# Designing a minibinder against a Peptidase S74 domain-containing protein

A glutamine interrupts a stripe of leucines and isoleucines on the long helix of the target, a Peptidase S74 domain-containing protein from Bacteroidota. The starting design, an 89-residue minibinder, lays two helices along this stripe and reaches a neighbouring patch of helix and strand.

Target: MKRTISLIAIAMMGFVAQTNAQTVKQANITPITNSLSTIVKLDPISFTYDKDWLQKLNLKPSQSGFNIEQLTKINPQLVVNQQLNYNEGKNNNRTVVVQKVDYEMLIPMLVGSIKEQQQQIDALKAELRALKSKTAK

Starting binder: MSEEDERFLRSFRRNFSLLRELAEELEELEEEEDEDDEEEAEEIAAQLAAVQLIGRTMRQSLRQLAQRNPDSPAAREAREILQRAAEAQ

Predicted complex (target, then binder):
Amino acid sequence: MKRTISLIAIAMMGFVAQTNAQTVKQANITPITNSLSTIVKLDPISFTYDKDWLQKLNLKPSQSGFNIEQLTKINPQLVVNQQLNYNEGKNNNRTVVVQKVDYEMLIPMLVGSIKEQQQQIDALKAELRALKSKTAK
Amino acid sequence: MSEEDERFLRSFRRNFSLLRELAEELEELEEEEDEDDEEEAEEIAAQLAAVQLIGRTMRQSLRQLAQRNPDSPAAREAREILQRAAEAQ
Repeated sequence: MKRTISLIAIAMMGFVAQTNAQTVKQANITPITNSLSTIVKLDPISFTYDKDWLQKLNLKPSQSGFNIEQLTKINPQLVVNQQLNYNEGKNNNRTVVVQKVDYEMLIPMLVGSIKEQQQQIDALKAELRALKSKTAK
Repeated sequence: MSEEDERFLRSFRRNFSLLRELAEELEELEEEEDEDDEEEAEEIAAQLAAVQLIGRTMRQSLRQLAQRNPDSPAAREAREILQRAAEAQ
């Protein structure tokens, strides 16, 4: 009988069958609200950094984005402070803060805004149907 | 183009088409409205105003997509749509 070989194989298959990747679960889930009202307030801009900073931090010379001062007043959660290091000589490391738009958080707000717009359109369709039934002859 | 951008643009185009159809139906009702029915006229005007407001907010959402990745094909399409909308004004 070849059941002893099967026991080793079964044990290895059992290990594989029981090894599930554990996921980190989300908690305290709440819907995003007012996505559309936030998105419509954002004004896109084109900008540059000071030439000295471009060289020290190796930044792109021209960028598109949003006005950080305006964005901070509208929704500070969309602003991320990034600390960057640069050298001004041997053993002379310094730190500066560059403020950036959190484009990853912007994605769910864009999705929320299009869903709010879809709800508004569906509501208008229902109102139009009601209006047509009132005016039907 | 990213899957998220493509999905957003597809939803945008669908909503824009539906909004245009609503506007056209409301304009037809406005042309045929009974002049003696002030309640009907006010409701048609209110719905047309709502259509215009939604149209403005949809264009702002599209502008934000264009800024997320300005060099992308999605951003190029968004800017072309916005330009056509401005010319139709």

All structures and binding outcomes here come from computer prediction, and none has been measured. Each mutant is compared with the parent, meaning the best design up to that point. Changes are always in the binder, and the residues they contact belong to the target, including that glutamine, Gln117.

1. What happens with arginine in place of Leu19, aspartate in place of Glu43 and tryptophan in place of Val51? Leu19 rests on the target's Ile121, Glu43 lies against Leu131 and forms a salt bridge with Lys134, and Val51 grazes Leu124. Prediction: The mutant ranks lower and has no dependable binding position. A charge or a bulky ring may suit the hydrophobic stripe poorly, but the changes cannot be judged separately.

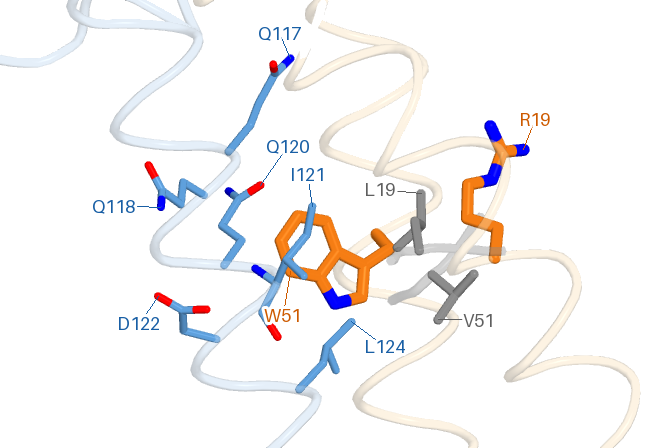
Tryptophan in place of Val51 and arginine in place of Leu19, overlaid on the parent's pose near Ile121 and Leu124, with old side chains gray, new ones orange and target residues blue. Here and below, any dashes link polar atoms that lie close in one sampled model; the description keeps to bonds found in a majority of the models.

2. How does aspartate in place of Glu43 fare alongside threonine in place of Pro70? Glu43 meets the target's Leu131 and Lys134, while Pro70, in a loop, only brushes Ser64. Prediction: The pair comes out behind, with its placement uncertain. Aspartate keeps the charge but is a carbon shorter, so it may struggle to reach the lysine. Losing proline could also loosen the loop.

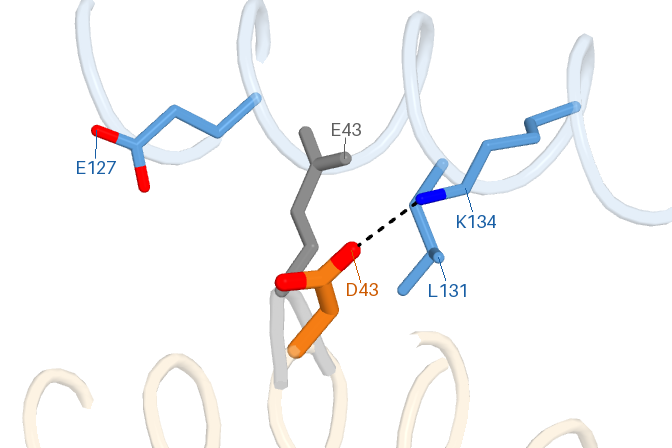
Aspartate in place of Glu43, with the target's Glu127, Leu131 and Lys134.

3. What follows from leucine in place of Ala50 and glutamate in place of Gln67? Ala50 touches the target's Leu124. Gln67 lies against Pro44 and Phe66 and hydrogen-bonds to the backbone of Gly65. Prediction: These changes are expected to reduce affinity, and no reliable complex emerges. Leucine may crowd a close approach between helices, or glutamate may bring an unpaired charge to a largely nonpolar patch.

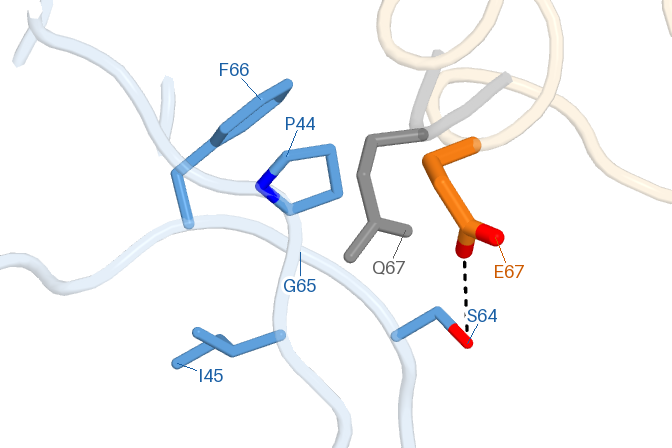
Glutamate in place of Gln67, with the target's Pro44, Gly65 and Phe66.

4. What is the effect of tryptophan in place of Leu29 and methionine in place of Val51? Leu29 sits against the target's Leu131, and Val51 is just within reach of Leu124. Prediction: The mutant ranks below the parent and cannot be placed with confidence. Both side chains stay hydrophobic but grow, so crowding is a possible cause.

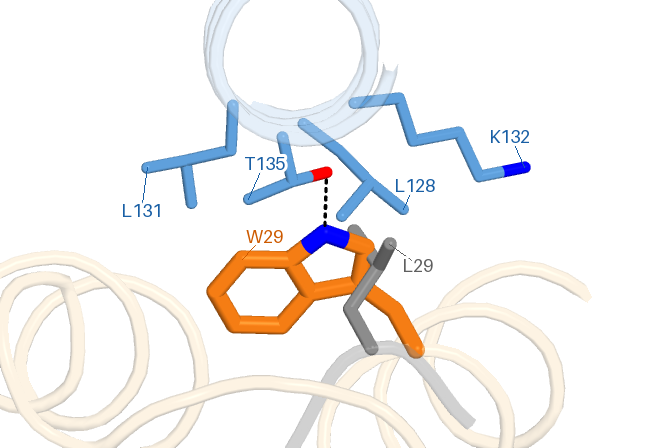
Tryptophan in place of Leu29, with the target's Leu128, Leu131 and Lys132.

5. How does the binder respond to leucine in place of Met58 and valine in place of Arg68? Met58 leans on the target's Gln117, and Arg68 on Tyr103 and Ile107. Prediction: The ranking is about level, and the parent is kept. Both new residues retain those partners. Elsewhere, binder Phe8 gains the target's Val111 and binder Ile44 loses Leu131. Nonpolar contact seems to serve at position 68 without the charge.

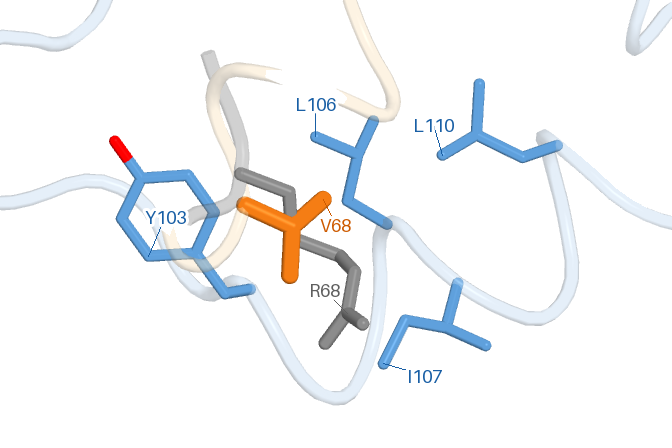
Valine in place of Arg68, with the target's Tyr103 and Ile107.

6. What comes of leucine in place of Phe12 and valine in place of Gln64? Phe12 touches the target's Ile114. Gln64 sits among Ile39, Leu42 and Phe66, with a hydrogen bond to the Ile39 backbone. Prediction: The mutant comes out far ahead and becomes the parent. Leu12 keeps Ile114. Val64 gives up the hydrogen bond but keeps its neighbours and adds Leu106 and Leu110, while binder Gln60 now touches Ile39. This hydrophobic hollow probably suits a compact nonpolar group better than an amide, although Leu12 may share the credit.

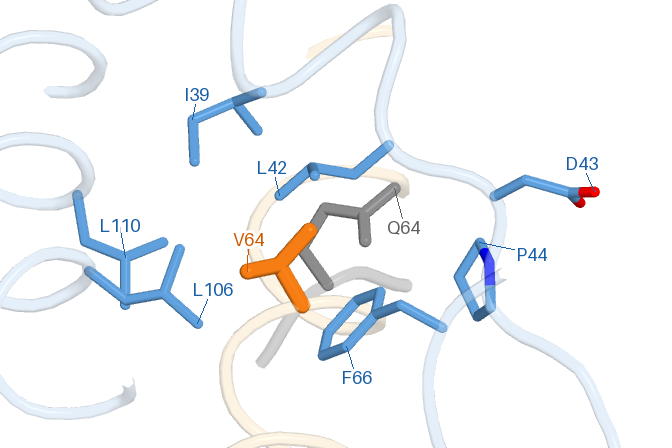
Valine in place of Gln64, with the target's Ile39, Leu42, Phe66, Leu106 and Leu110.

7. What happens with glutamine in place of Asn15, valine in place of Ile54 and valine in place of Gln67? In this parent, Asn15 touches the target's Ile121, and Ile54 meets Gln120, Ile121 and Leu124. Gln67 covers Pro44 and Ser64 through Phe66, hydrogen-bonding to the Ile45 and Gly65 backbones.

Prediction: The changes are expected to enhance affinity, and all are carried forward. Gln15 lies against Ile114 and Ile121 and hydrogen-bonds to Gln117, Gln118 and the Ile114 backbone. Val54 keeps only Gln120, and Val67 covers the same patch without hydrogen bonds. Binder Thr57 and Ser61 lose bonds to the target's Gln117 and Ser113, respectively. The longer reach of Gln15 plausibly outweighs such losses, though its effect is not isolated.

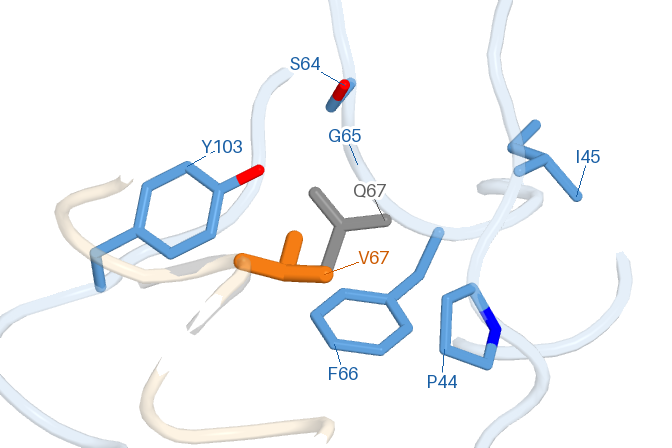
Valine in place of Gln67, with the target's Pro44, Ser64, Gly65 and Phe66.

8. What do glutamine in place of Leu22 and phenylalanine in place of Gln47 do? Leu22 nestles among the target's Leu124, Lys125 and Leu128. Gln47 touches Glu127 and hydrogen-bonds to the backbones of Glu127 and Leu128. Prediction: The mutant ranks far lower, without a trustworthy pose. Each change probably mismatches its surroundings, putting an amide between leucines and a ring that cannot make those hydrogen bonds beside a glutamate.

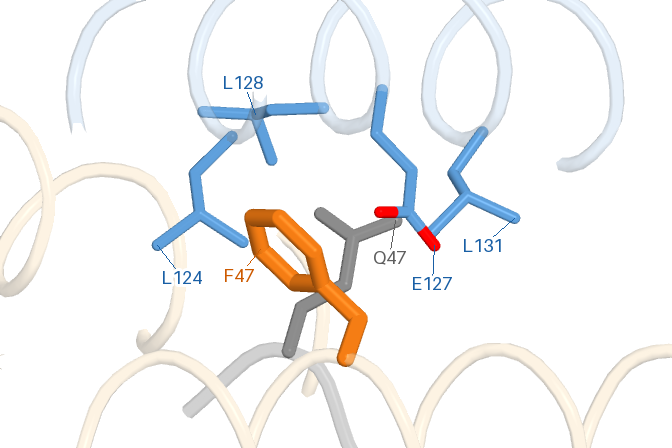
Phenylalanine in place of Gln47, with the target's Leu124, Glu127 and Leu128.

9. How do serine in place of Thr57 and aspartate in place of Ser61 compare with the parent? Both old residues hydrogen-bond to the target's Gln117, and Thr57 also touches Val40. Prediction: The pair is predicted to stabilize the complex, and this mutant becomes the parent. Ser57 lets go of Val40 but holds Gln117. Asp61 bonds to both Ser113 and Gln117 and touches Leu110. Binder Ala50 and Val54 regain the target's Leu124 and Ile121, respectively. A carboxylate can accept hydrogen bonds from neighbouring donors, which may explain the gain, though Ser57 could contribute.

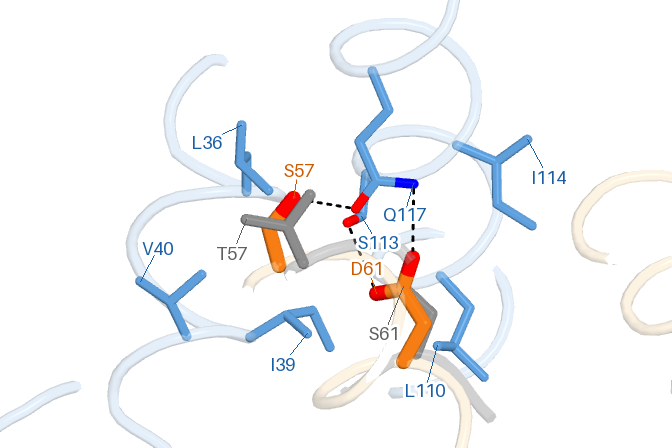
Aspartate in place of Ser61 and serine in place of Thr57, with the target's Val40, Leu110, Ser113 and Gln117.

10. What results from aspartate in place of Leu18 and histidine in place of Gln60? Leu18 covers the target's Ile121. Gln60 touches Ile39 and Val40 and hydrogen-bonds to the Ile39 and Leu42 backbones. Prediction: The mutant comes out behind. Asp18 leaves Ile121 for a salt bridge with Lys125, while His60 keeps the glutamine's contacts and adds Pro44 and a bond to the Val40 backbone. The added contacts do not explain the decline. An exposed salt bridge may simply be worth less than covering an isoleucine.

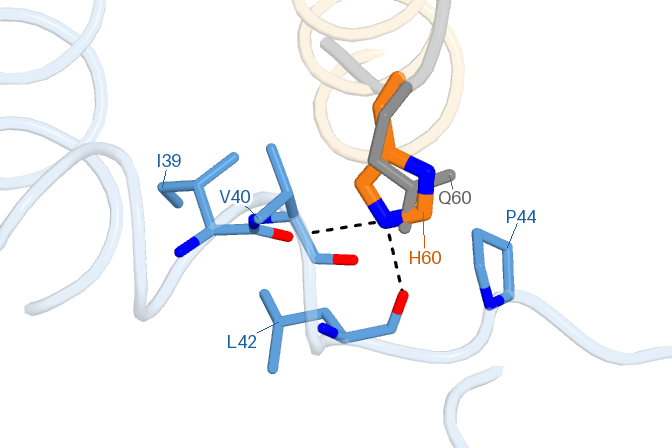
Histidine in place of Gln60, with the target's Ile39, Val40, Leu42 and Pro44.

11. What about arginine in place of Gln15, aspartate in place of Glu40 and asparagine in place of Val54? Gln15 bonds to the target's Gln117, Gln118 and Ile114 backbone and touches Ile121. Glu40 meets Thr135, and Val54 meets Gln120 and Ile121. Prediction: The changes are predicted to weaken binding greatly, leaving the pose unresolved. Arginine may be too long for the glutamine's hydrogen bonds, and asparagine makes a position facing Ile121 polar.

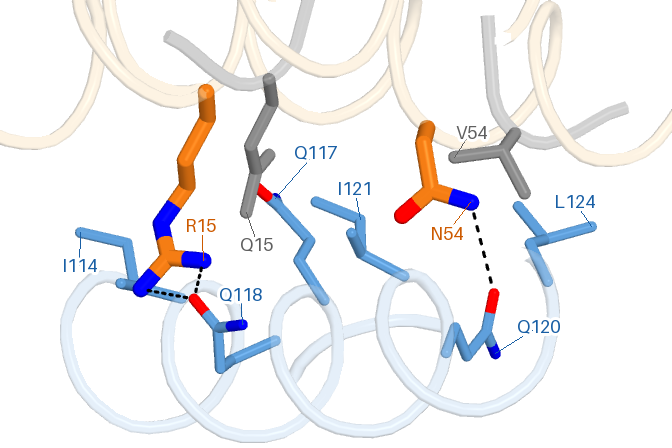
Arginine in place of Gln15 and asparagine in place of Val54, with the target's Gln117, Gln118, Gln120 and Ile121.

12. How does the design fare with arginine in place of Glu4, glycine in place of Leu12 and phenylalanine in place of Val54? Glu4 touches the target's Ile107, Leu12 touches Ile114, and Val54 lies against Gln120 and Ile121. Prediction: It falls far behind, and no convincing arrangement is found. Glycine removes a hydrophobic contact and tends to unsettle helices, while phenylalanine may overfill the valine's space. Either could be responsible.

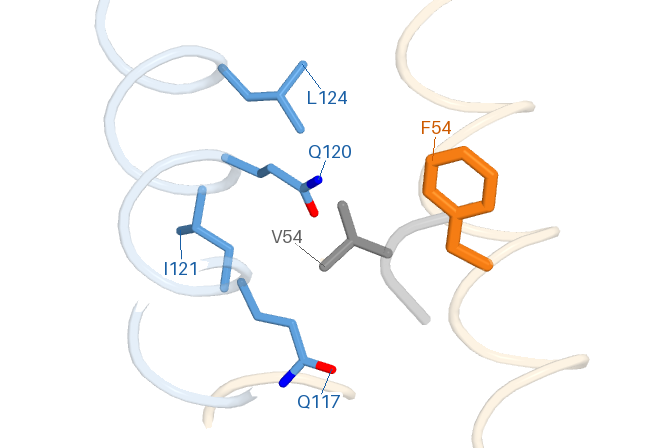
Phenylalanine in place of Val54, overlaid on the parent's pose near the target's Gln120, Ile121 and Leu124.

13. What happens when arginine in place of Glu43 accompanies histidine in place of Gln60? Glu43 pairs with the target's Lys134, and Gln60 grips Ile39, Val40 and the Leu42 backbone. Prediction: The mutant ranks much lower. Neither new residue keeps a consistent contact, and binder Glu40 and Ala50 lose the target's Thr135 and Leu124. His60 makes good contacts in mutant 10, so repulsion between Arg43 and Lys134 is the likelier cause, although both histidine mutants trail the parent.

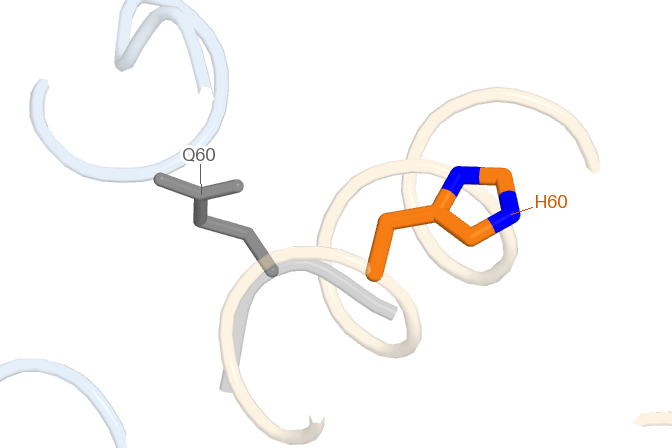
Histidine in place of Gln60, with the parent overlaid on the new pose and no target residue near enough to draw.

14. What is the effect of leucine in place of Phe8 and isoleucine in place of Leu29? Phe8 lies on the target's Leu110, Val111 and Ile114, and Leu29 on Leu131 and Lys132. Prediction: Expected affinity is essentially unchanged, so the parent stays. Leu8 keeps the same partners, Ile29 keeps only Leu131, and binder Arg68 gains bonds to the target's Glu104 and Tyr103 backbone. Position 8 appears to need hydrophobic bulk more than an aromatic ring.

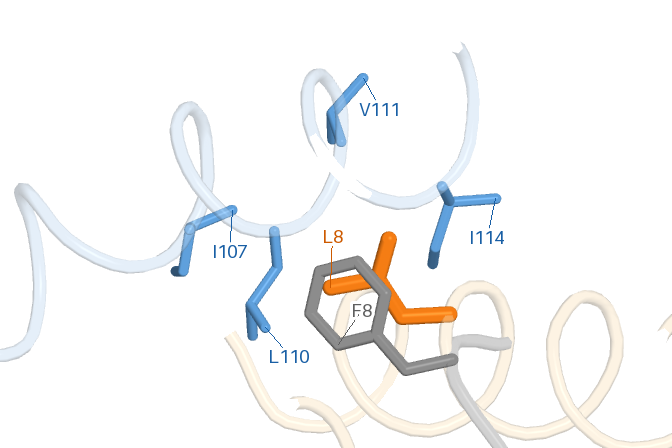
Leucine in place of Phe8, with the target's Leu110, Val111 and Ile114.

15. What follows from tryptophan in place of Gln15 and lysine in place of Glu25? Gln15 hydrogen-bonds to the target's Ile114, Gln117 and Gln118, while Glu25 touches Leu128 and pairs with Lys132. Prediction: The changes are predicted to destabilize the complex severely, and the binder's position becomes uncertain. The large ring probably cannot reproduce the amide's bonds, and Lys25 would face a like charge.

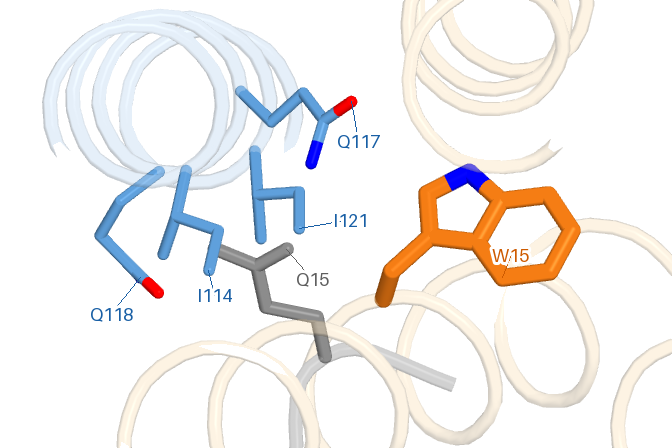
Tryptophan in place of Gln15, overlaid on the parent's pose near the target's Ile114, Gln117, Gln118 and Ile121.

16. How do lysine in place of Gln15 and leucine in place of Gln47 perform? Gln15 bonds to the target's Ile114, Gln117 and Gln118, and Gln47 to the Glu127 backbone. Prediction: A large reduction in affinity is expected, with no reliable pose. An amide both donates and accepts hydrogen bonds, whereas a lysine side chain only donates and leucine does neither. Losing either amide could account for the drop.

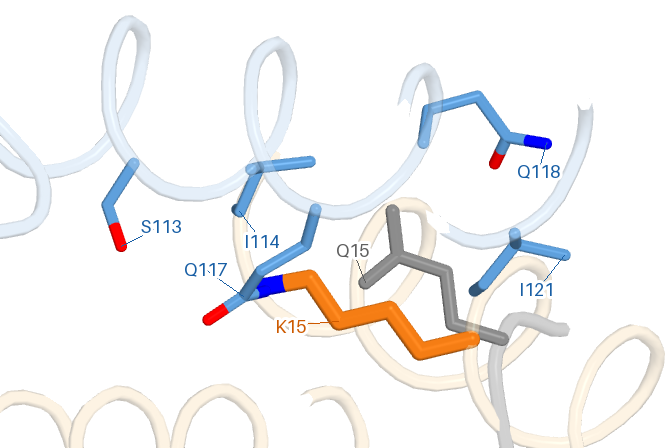
Lysine in place of Gln15, overlaid on the parent's pose near the target's Ile114, Gln117 and Gln118.

17. What comes of leucine in place of Glu4 and glycine in place of Ala50? Glu4 touches the target's Ile107, and Ala50 touches Leu124. Prediction: The mutant ranks about even with the parent and is not carried forward. Leu4 keeps Ile107, Gly50 only skims Leu124, and binder Val67 picks up the target's Tyr103. These contacts may matter little, or a small gain and loss may cancel.

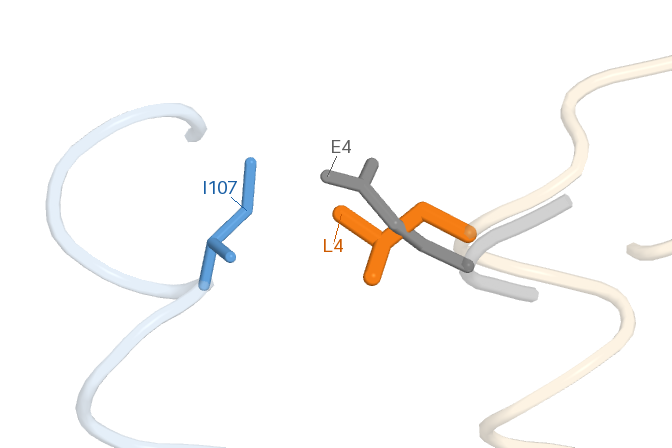
Leucine in place of Glu4, with the target's Ile107.

18. What do serine in place of Gln15 and serine in place of Met58 do? Both old residues meet the target's Gln117, Gln15 as part of its hydrogen-bond network and Met58 by resting against it. Prediction: The mutant comes out far behind. The binder shifts, Ser15 scarcely reaches Gln117, and Ser58 has no lasting contact. Binder Ser57 also loses its bond to Gln117. The new serines seem too short to hold the middle of the interface together.

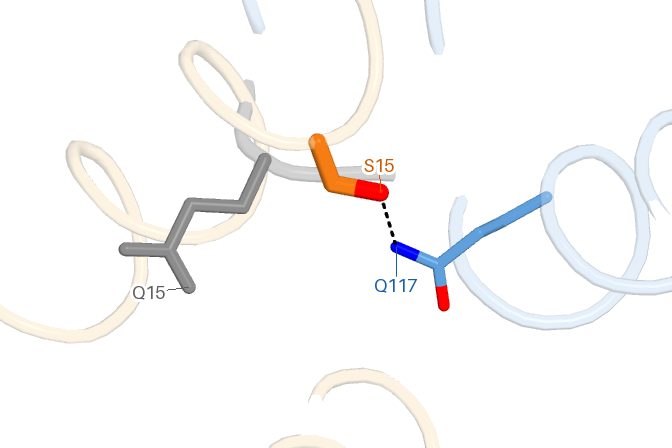
Serine in place of Gln15 near the target's Gln117, with the parent overlaid on the new pose.

19. What happens with leucine in place of Ser57 and leucine in place of Asp61? Both old residues hydrogen-bond to the target's Gln117, and Asp61 also bonds to Ser113 and touches Leu110. Prediction: The pair is predicted to weaken binding sharply. Leu57 makes only glancing contacts with Leu36, Val40, Gln117 and Gln120, while Leu61 rests on Ile39 and Ser113. Binder Gln15 loses its bond to Gln117 as well. The likely cost is covering polar target groups while removing their partners.

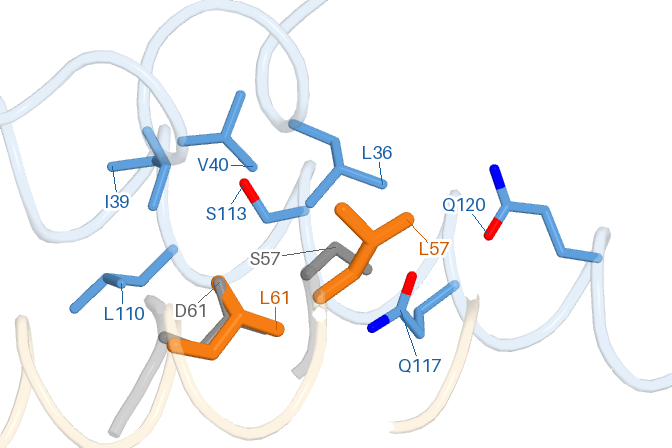
Leucine in place of Asp61 and of Ser57, with the target's Ile39, Val40, Ser113 and Gln117.

The best design overall is mutant 9, which ranks far above the start and has a confidently predicted interface. It combines Leu12, Gln15, Val54, Ser57, Asp61, Val64 and Val67.

Final binder: MSEEDERFLRSLRRQFSLLRELAEELEELEEEEDEDDEEEAEEIAAQLAAVQLVGRSMRQDLRVLAVRNPDSPAAREAREILQRAAEAQ

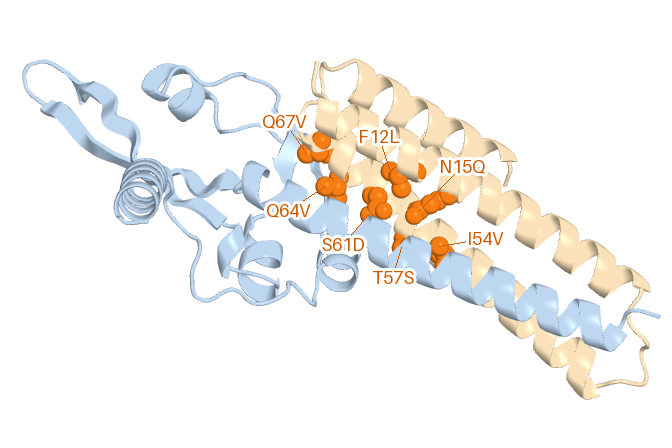
The final complex, with the target pale blue, the binder pale orange and side chains that differ from the start as orange spheres.

The predictions favor a hydrophobic interface with a polar centre, although every mutant combines changes and single-position preferences remain inferences. At the centre, the target's Ser113, Gln117 and Gln118 are best met by hydrogen-bonding side chains: glutamine at binder position 15, serine at 57 and aspartate at 61, with methionine or leucine alongside at 58.

Around them, the predictions favor nonpolar residues of matching size. Valine at 64 fits the hollow formed by the target's Ile39, Phe66 and Leu110, and valine at 67 covers the adjoining strand. Phenylalanine or leucine at 8 and leucines at 12, 18, 19, 22, 26 and 29 follow the target's stripe from Leu110 to Leu131, with small residues at 50 and 54. At the edges, Gln47 and Gln60 bond to the target's backbone, while Glu25 and Glu43 pair with its Lys132 and Lys134.

The changes to avoid are those found in lower-ranking mutants: positive charges facing those lysines, polar groups on the hydrophobic stripe, larger side chains at 29, 50, 51 or 54, and the loss of hydrogen-bond partners for the target's Gln117.